# Fitting a minibinder to the strands and helices of TnpV

The binding site on TnpV, a protein from Eubacteriales, poses a mixed chemical problem. An exposed strand offers backbone hydrogen bonds, while around it nonpolar side chains lie among aspartates and glutamates. A binder has to cover the greasy surface without stranding those charges away from water.

The target sequence is: MKEEIKQIWCEEDKMFYPEIKEENGRRYRLDPQTFVYLEELSLGLTDEEQELMSKPIGFFGRKWQEFMEENYPLDIPGLKGRMLWELIPRQIDKEAEEMAWNLEQEYAKNNPRPHTFLEIAQWEKMKSLEVNHRVMTEIVLKQRG

The starting binder, 63 residues long, is: MFIGLRALDREGNPEEVAVYYDAERDRLYSYDSGRPVDDLPPRLREALEAVARREARRRARAR

Backbone model:
Amino acid sequence: MKEEIKQIWCEEDKMFYPEIKEENGRRYRLDPQTFVYLEELSLGLTDEEQELMSKPIGFFGRKWQEFMEENYPLDIPGLKGRMLWELIPRQIDKEAEEMAWNLEQEYAKNNPRPHTFLEIAQWEKMKSLEVNHRVMTEIVLKQRG
Amino acid sequence: MFIGLRALDREGNPEEVAVYYDAERDRLYSYDSGRPVDDLPPRLREALEAVARREARRRARAR
């Protein structure tokens, strides 16, 4: 036994509209304040992708956007569809951070940390330069989409 | 903050619309193309803006 669909009065139009409407295999609910039928989009994102979208774009993701703006500007309009211009740089941030961590561990294994303050400062600087160069060239400075 | 909406006009004549709202810019964009939705019937665009702004305020308070 199907229940009758609730009808909602629209004062502006002086008529009733059904609360629920099915169209193209989708179920829409009437917003009682604006009288538009709505279905919320998930934006097509997985739970992981949605979590990434809750964070700001970081250093490496911003560097990728700059790379695309400089080298592939005609690709950018197409990336704004499905939110890719916002999502891809955040994915790059995650990948770059993971690679950077792994490369730092590898550097420390191959280059034992020294004991004096000046040598430690130099060691940290060289580690950072090598790691950032590798991450930039292997992950960040590439066309995506 | 981004809010995705798929909508039909209450009269049902226009094709359905899929948009996303960028709360920082206070702007609606076509979900498929990423272009601003400046070509919608004014009533529909205003309704979508009102719904999206209301939802963005609700989520901001819940955080």

Every structure and every effect on binding here comes from a prediction model, so treat them as plausible estimates rather than measurements.

## The rim of the interface

The first variant combines E16D and Y31D. Binder Glu16 hydrogen-bonds to target Asn24 and Tyr28 and pairs with Arg26, while binder Tyr31 rests against target Leu41, Leu43 and Arg82. Predicted affinity hardly moves, and the starting design stays. The pose shifts, with Asp16 keeping the salt bridge and Asp31 making little contact. New contacts elsewhere may offset the lost ring.

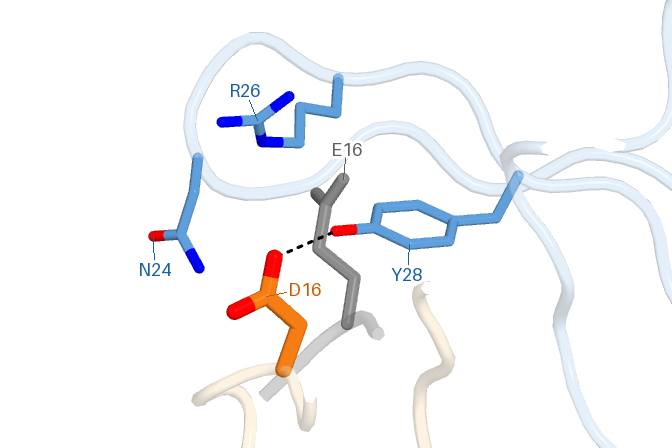
E16D beside target Asn24, Arg26 and Tyr28, with the old side chain gray, the new one orange and target residues blue. In every panel, a dashed line is a polar contact in that particular model; the text goes by what most predictions agree on, which may be fewer bonds.

Next come L5H and R10Y. Binder Leu5 only grazes the target, whereas Arg10 forms salt bridges with target Glu12 and Asp13 and lies against Tyr17, Phe35 and Tyr37. The pair is predicted to be harmless, but brings no gain and is dropped. His5 meets target Leu38, and Tyr10 covers target Phe35 and Val36, so packing may substitute for charge pairing.

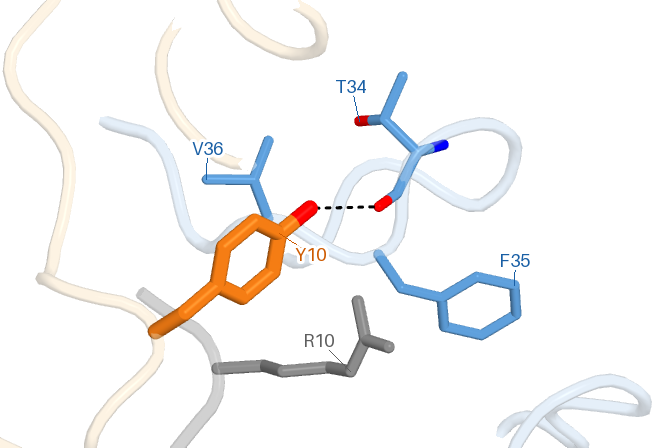
R10Y near target Thr34, Phe35 and Val36, with the old binder laid onto the new pose.

R59Q replaces a binder helix arginine that pairs with target Glu40. Predicted affinity falls. Gln59 merely brushes target Gly44, which suggests that this acidic region favors a positive charge.

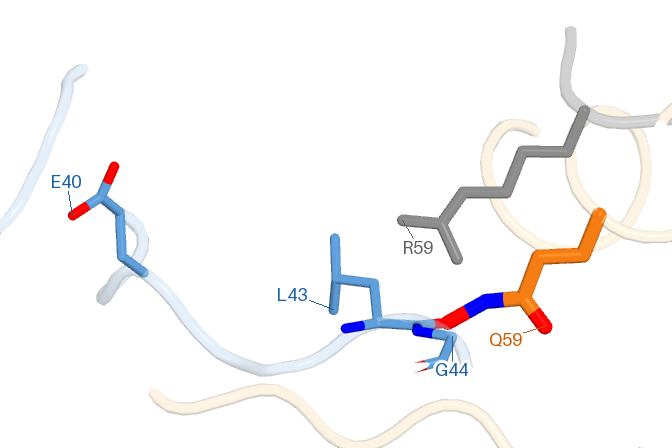
R59Q with target Glu40, Leu43 and Gly44.

## The first strand and its surroundings

G4Y arrives with A50R. Binder Gly4 makes a backbone hydrogen bond to target Leu41, and binder Ala50 scarcely reaches target Thr34. Predicted affinity rises, making this the best design so far. In a shifted pose, Tyr4 nestles among target Ser42, Met53 and Met83 and makes a backbone hydrogen bond to Gln50. Arg50 bonds to the backbone of target Gln33, and binder Arg6 gains a salt bridge with target Glu86. Both larger side chains plausibly fill unused space, but their contributions cannot be separated.

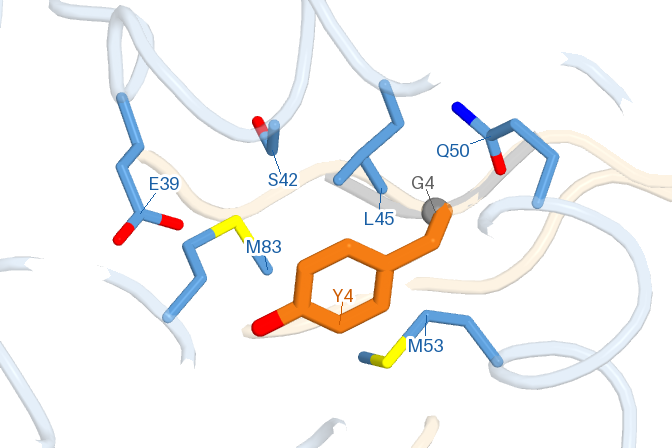
G4Y among target Ser42, Gln50, Met53 and Met83, with the old binder laid onto the new pose.

R6F alters that binder arginine, which also contacts target Arg26 and Tyr28 and pairs its backbone with Glu39. The mutation is predicted to be very harmful. No reliable pose emerges, so Phe6 cannot be assigned contacts. A rigid, uncharged ring probably cannot replace arginine's reach and charge.

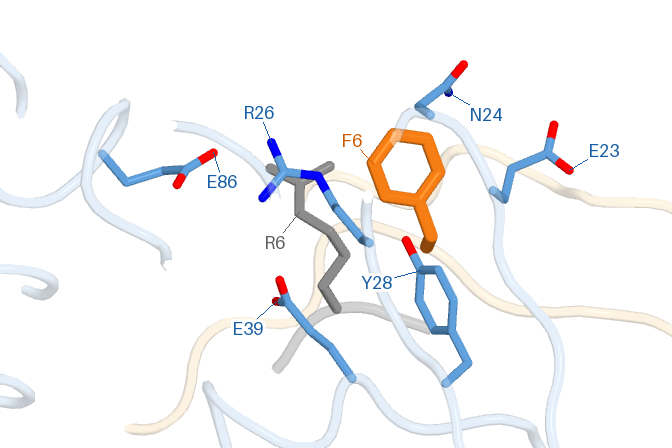
R6F laid onto the earlier pose, near target Arg26, Tyr28, Glu39 and Glu86.

A7Q and E11D change binder Ala7, which lightly touches the target strand around Leu38, and binder Glu11, which sits near the like charge of target Asp13. Predicted affinity falls steeply. Gln7 adds no firm contact, Asp11 has no steady partner, and binder Tyr4 loses contacts as the pose moves. Crowding at position 7 is one possible cause.

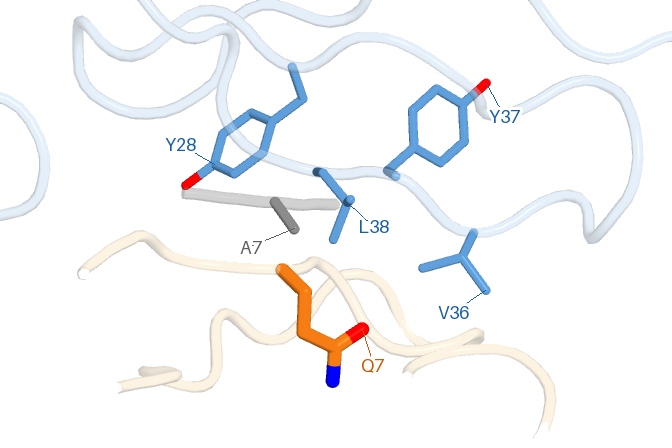
A7Q facing target Tyr28, Val36, Tyr37 and Leu38.

Another variant pairs Y20R with R43Q. Binder Tyr20 has no lasting contact in this pose, while Arg43 forms a salt bridge with target Asp13. Together the mutations are predicted to be harmful. Arg20 finds no partner, Gln43 leans on target Thr34, and the pose shifts. The lost charge pair may be responsible, though position 20 could matter indirectly.

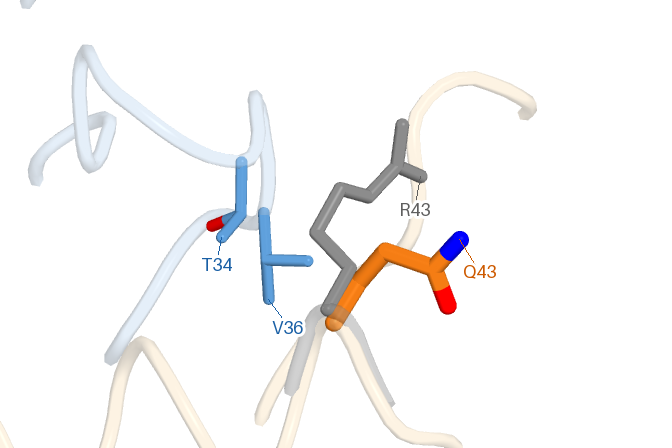
R43Q near target Thr34 and Val36, with the old binder laid onto the new pose.

Y4L and Y20W replace the binder ring lying against target Ser42, Met53 and Met83, along with the unengaged binder Tyr20. A large fall in predicted affinity follows. Leu4 holds only a backbone hydrogen bond to target Ser42, and Trp20 makes no steady contact. Leucine may be too short to reach the methionines.

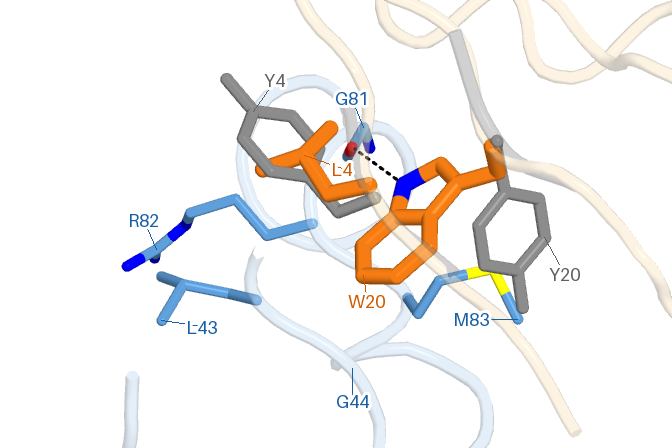
Y4L and Y20W with target Leu43, Arg82 and Met83, the old binder laid onto the new pose.

## Facing the target's helices

Y31L changes a binder loop tyrosine that now packs against and hydrogen-bonds to target Met53 and Arg90. The mutation is predicted to be helpful and joins the best design so far. Leu31 keeps only the Met53 packing. The contacts do not explain the gain, although a smaller side chain may simply sit more comfortably here.

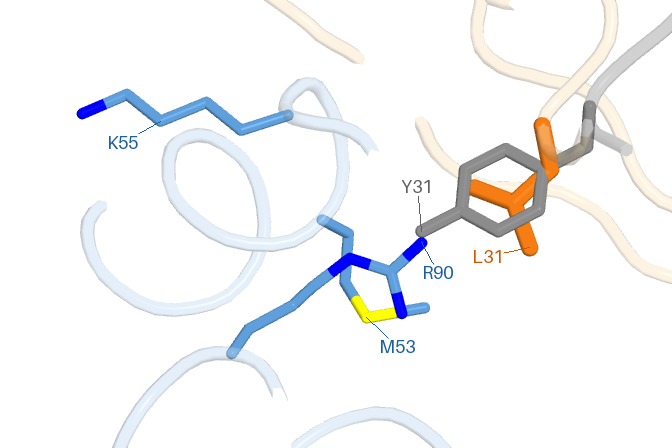
Y31L beside target Met53, Lys55 and Arg90.

Y4A is tried with E16Y. Binder Tyr4 now touches target Glu39, Ser42, Leu45, Gln50, Met53 and Met83, and binder Glu16 retains its original polar partners. Predicted affinity falls sharply. The binder shifts, Ala4 settles on target Leu41 and Leu43, and Tyr16 has no stable contact. Either the lost ring or the lost polar network could account for this.

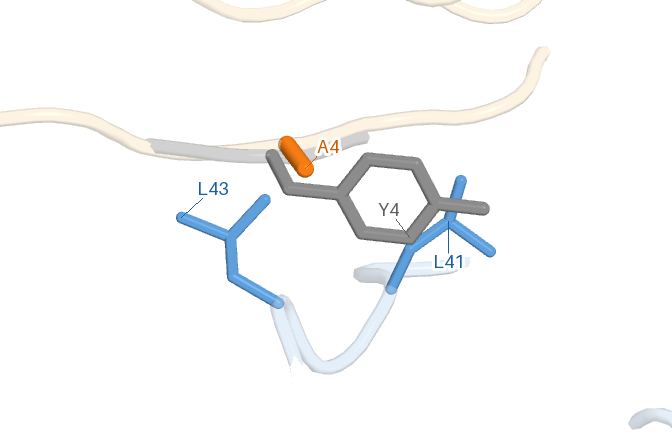
Y4A near target Leu41 and Leu43, with the old binder laid onto the new pose.

P36A and R59L follow. Binder Pro36 has no regular target partner, but Arg59 pairs with target Asp47 and bonds to the backbone of Leu43 and Leu45. The combination is predicted to be strongly harmful. Ala36 remains unengaged, and Leu59 only skims Asp47. Leucine can supply none of arginine's polar bonds, which fits the R59Q result, although removing proline may also loosen the binder's loop.

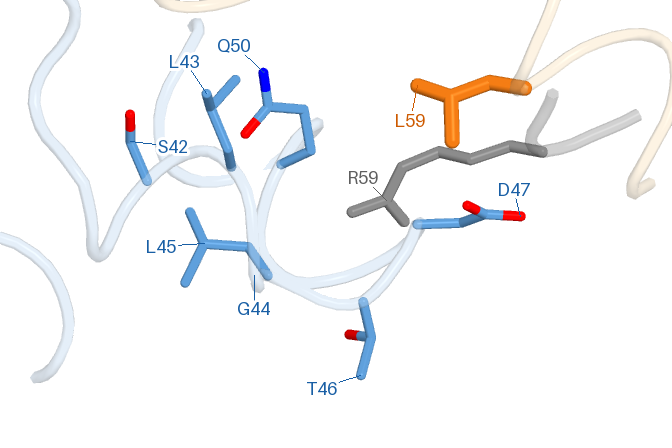
R59L with target Leu43, Leu45 and Asp47.

Y4D and R50W replace the binder ring beside the target methionines and the binder arginine resting on target Thr34. Predicted affinity falls a long way. In a new pose, Asp4 pairs with target Arg82, while Trp50 covers target Gln33 and Thr34. A carboxylate probably suits the methionine patch poorly, and its new salt bridge does not rescue the variant.

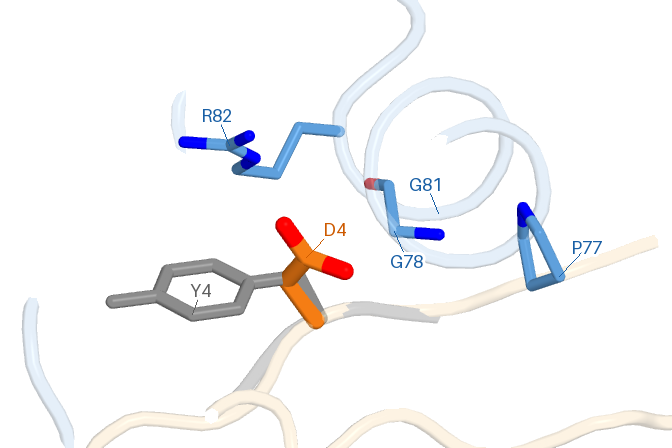
Y4D near target Gly78, Gly81 and Arg82, with the old binder laid onto the new pose.

## The binder's helix

E15H and E55Q remove two binder acids. Glu15 has no steady contact, and Glu55 lies against target Leu43. Predicted affinity rises, and both mutations are carried forward. His15 still has no partner, but Gln55 hydrogen-bonds to target Gln50, and the shifted pose brings binder Leu5 onto target Leu38 and Leu43. The new bond may help, as may shedding negative charge near an acidic target.

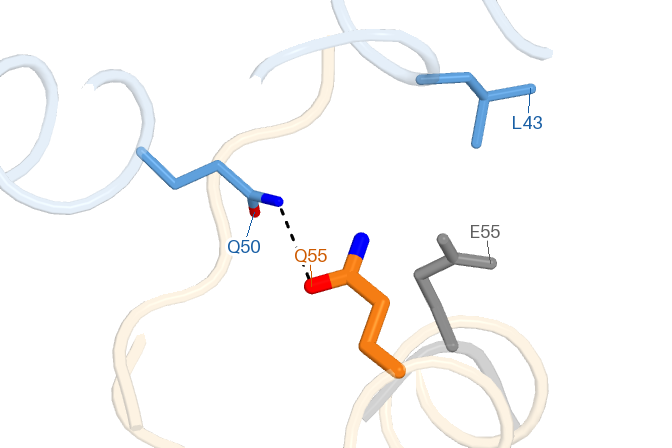
E55Q with target Leu43 and Gln50.

A7V and Q55Y enlarge binder Ala7, now against target Leu38, and binder Gln55, the partner of target Gln50. This is predicted to be very harmful. Val7 still touches Leu38, but Tyr55 turns to target Leu41 and Leu43, and binder Tyr4 loses packing as the pose changes. Extra bulk at either position may displace the binder.

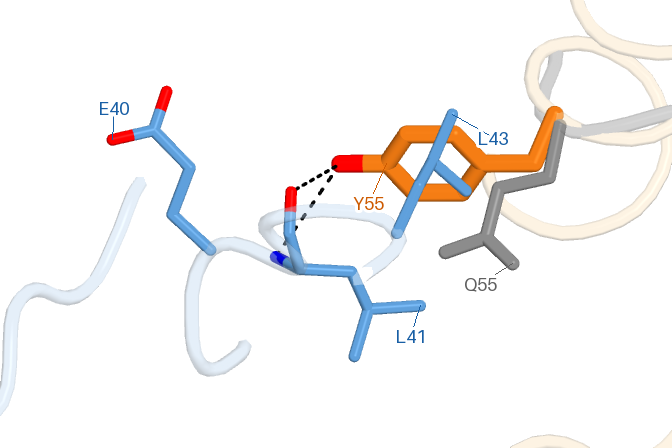
Q55Y near target Glu40, Leu41 and Leu43, with the old binder laid onto the new pose.

V51G and R58H alter binder Val51, which rests on target Leu43, and binder Arg58, which pairs with target Asp47. Predicted affinity falls heavily. Neither new residue keeps a steady contact. Losing both a nonpolar contact and a salt bridge is the likely cost, and glycine may also weaken the helix.

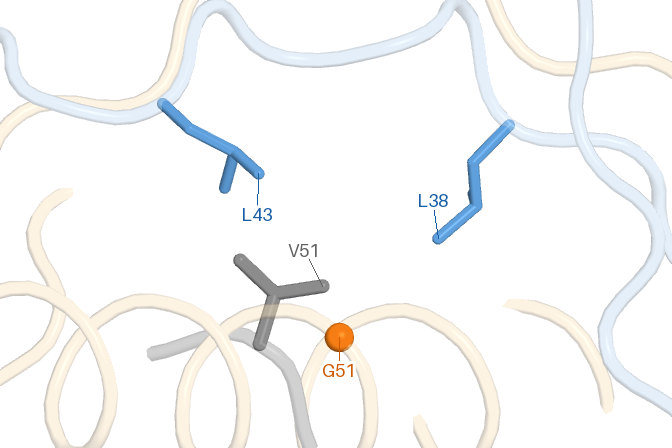
V51G with target Leu38 and Leu43.

## Along the target's exposed strand

R10I replaces the binder arginine that pairs with target Glu12 and Asp13 and contacts Thr34, Phe35 and Val36. Predicted affinity is essentially unchanged, and arginine stays. Ile10 lies against target Tyr17 and Phe35. As with tyrosine here, nonpolar packing appears to compensate for the salt bridges.

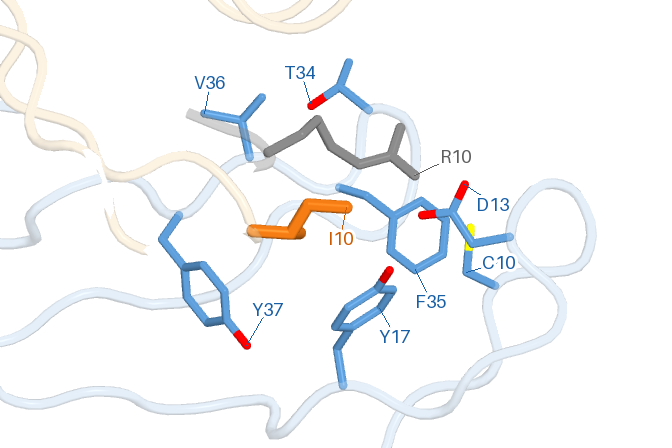
R10I among target Asp13, Tyr17, Phe35 and Tyr37.

A7W swaps the binder methyl group touching target Leu38 for an indole. The fall in predicted affinity is large. Trp7 reaches target Val36 as well as Leu38, but the pose shifts and binder Tyr4 loses target Ser42 and Gln50. This single mutation supports the inference from the glutamine and valine variants that position 7 has little room.

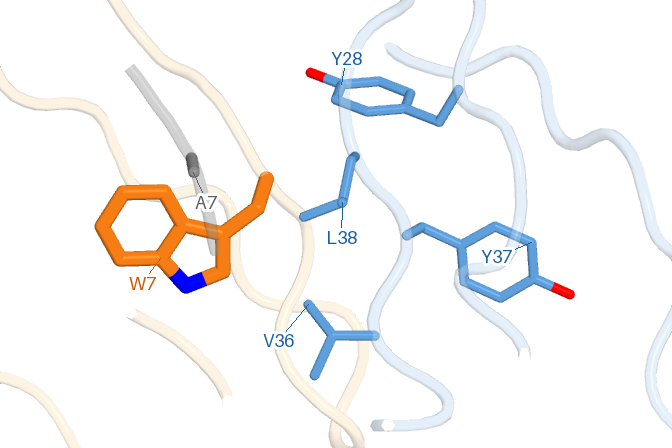
A7W facing target Tyr28, Val36, Tyr37 and Leu38.

## The whole interface

The best design overall carries G4Y, E15H, Y31L, A50R and E55Q. Its predicted affinity is far above that of the start, and its interface is modelled with confidence.

Its sequence is: MFIYLRALDREGNPHEVAVYYDAERDRLYSLDSGRPVDDLPPRLREALERVARRQARRRARAR

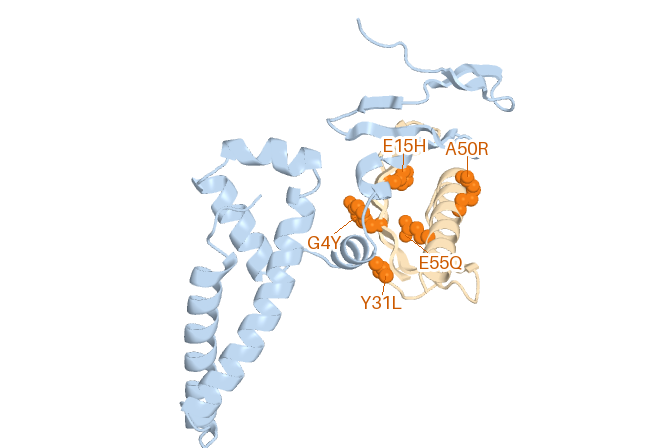
The final complex, with the target pale blue, the binder pale orange and side chains that differ from the start as orange spheres.

The predictions favor a binder strand whose positions 6 and 8 pair with the backbone of target Glu39 and Tyr37. On that strand they favor tyrosine at 4 against target Met53 and Met83, arginine at 6 beside target Glu39 and Glu86, and a small alanine at 7. In the binder's loops, leucine is preferred to tyrosine at 31, while position 10 accepts either arginine or a side chain that packs against target Phe35.

On the binder helix, the favored pattern is nonpolar valine at 51 against target Leu43, neutral glutamine at 55 toward target Gln50, and arginines at 43, 50, 58 and 59 facing target Glu12, Asp31 and Asp47. Most of the helix evidence, like that for position 4, comes from paired mutations and is less certain residue by residue. The predictions argue against adding bulk at 7, removing the ring at 4, or giving up the positive charges at 6 and along the helix.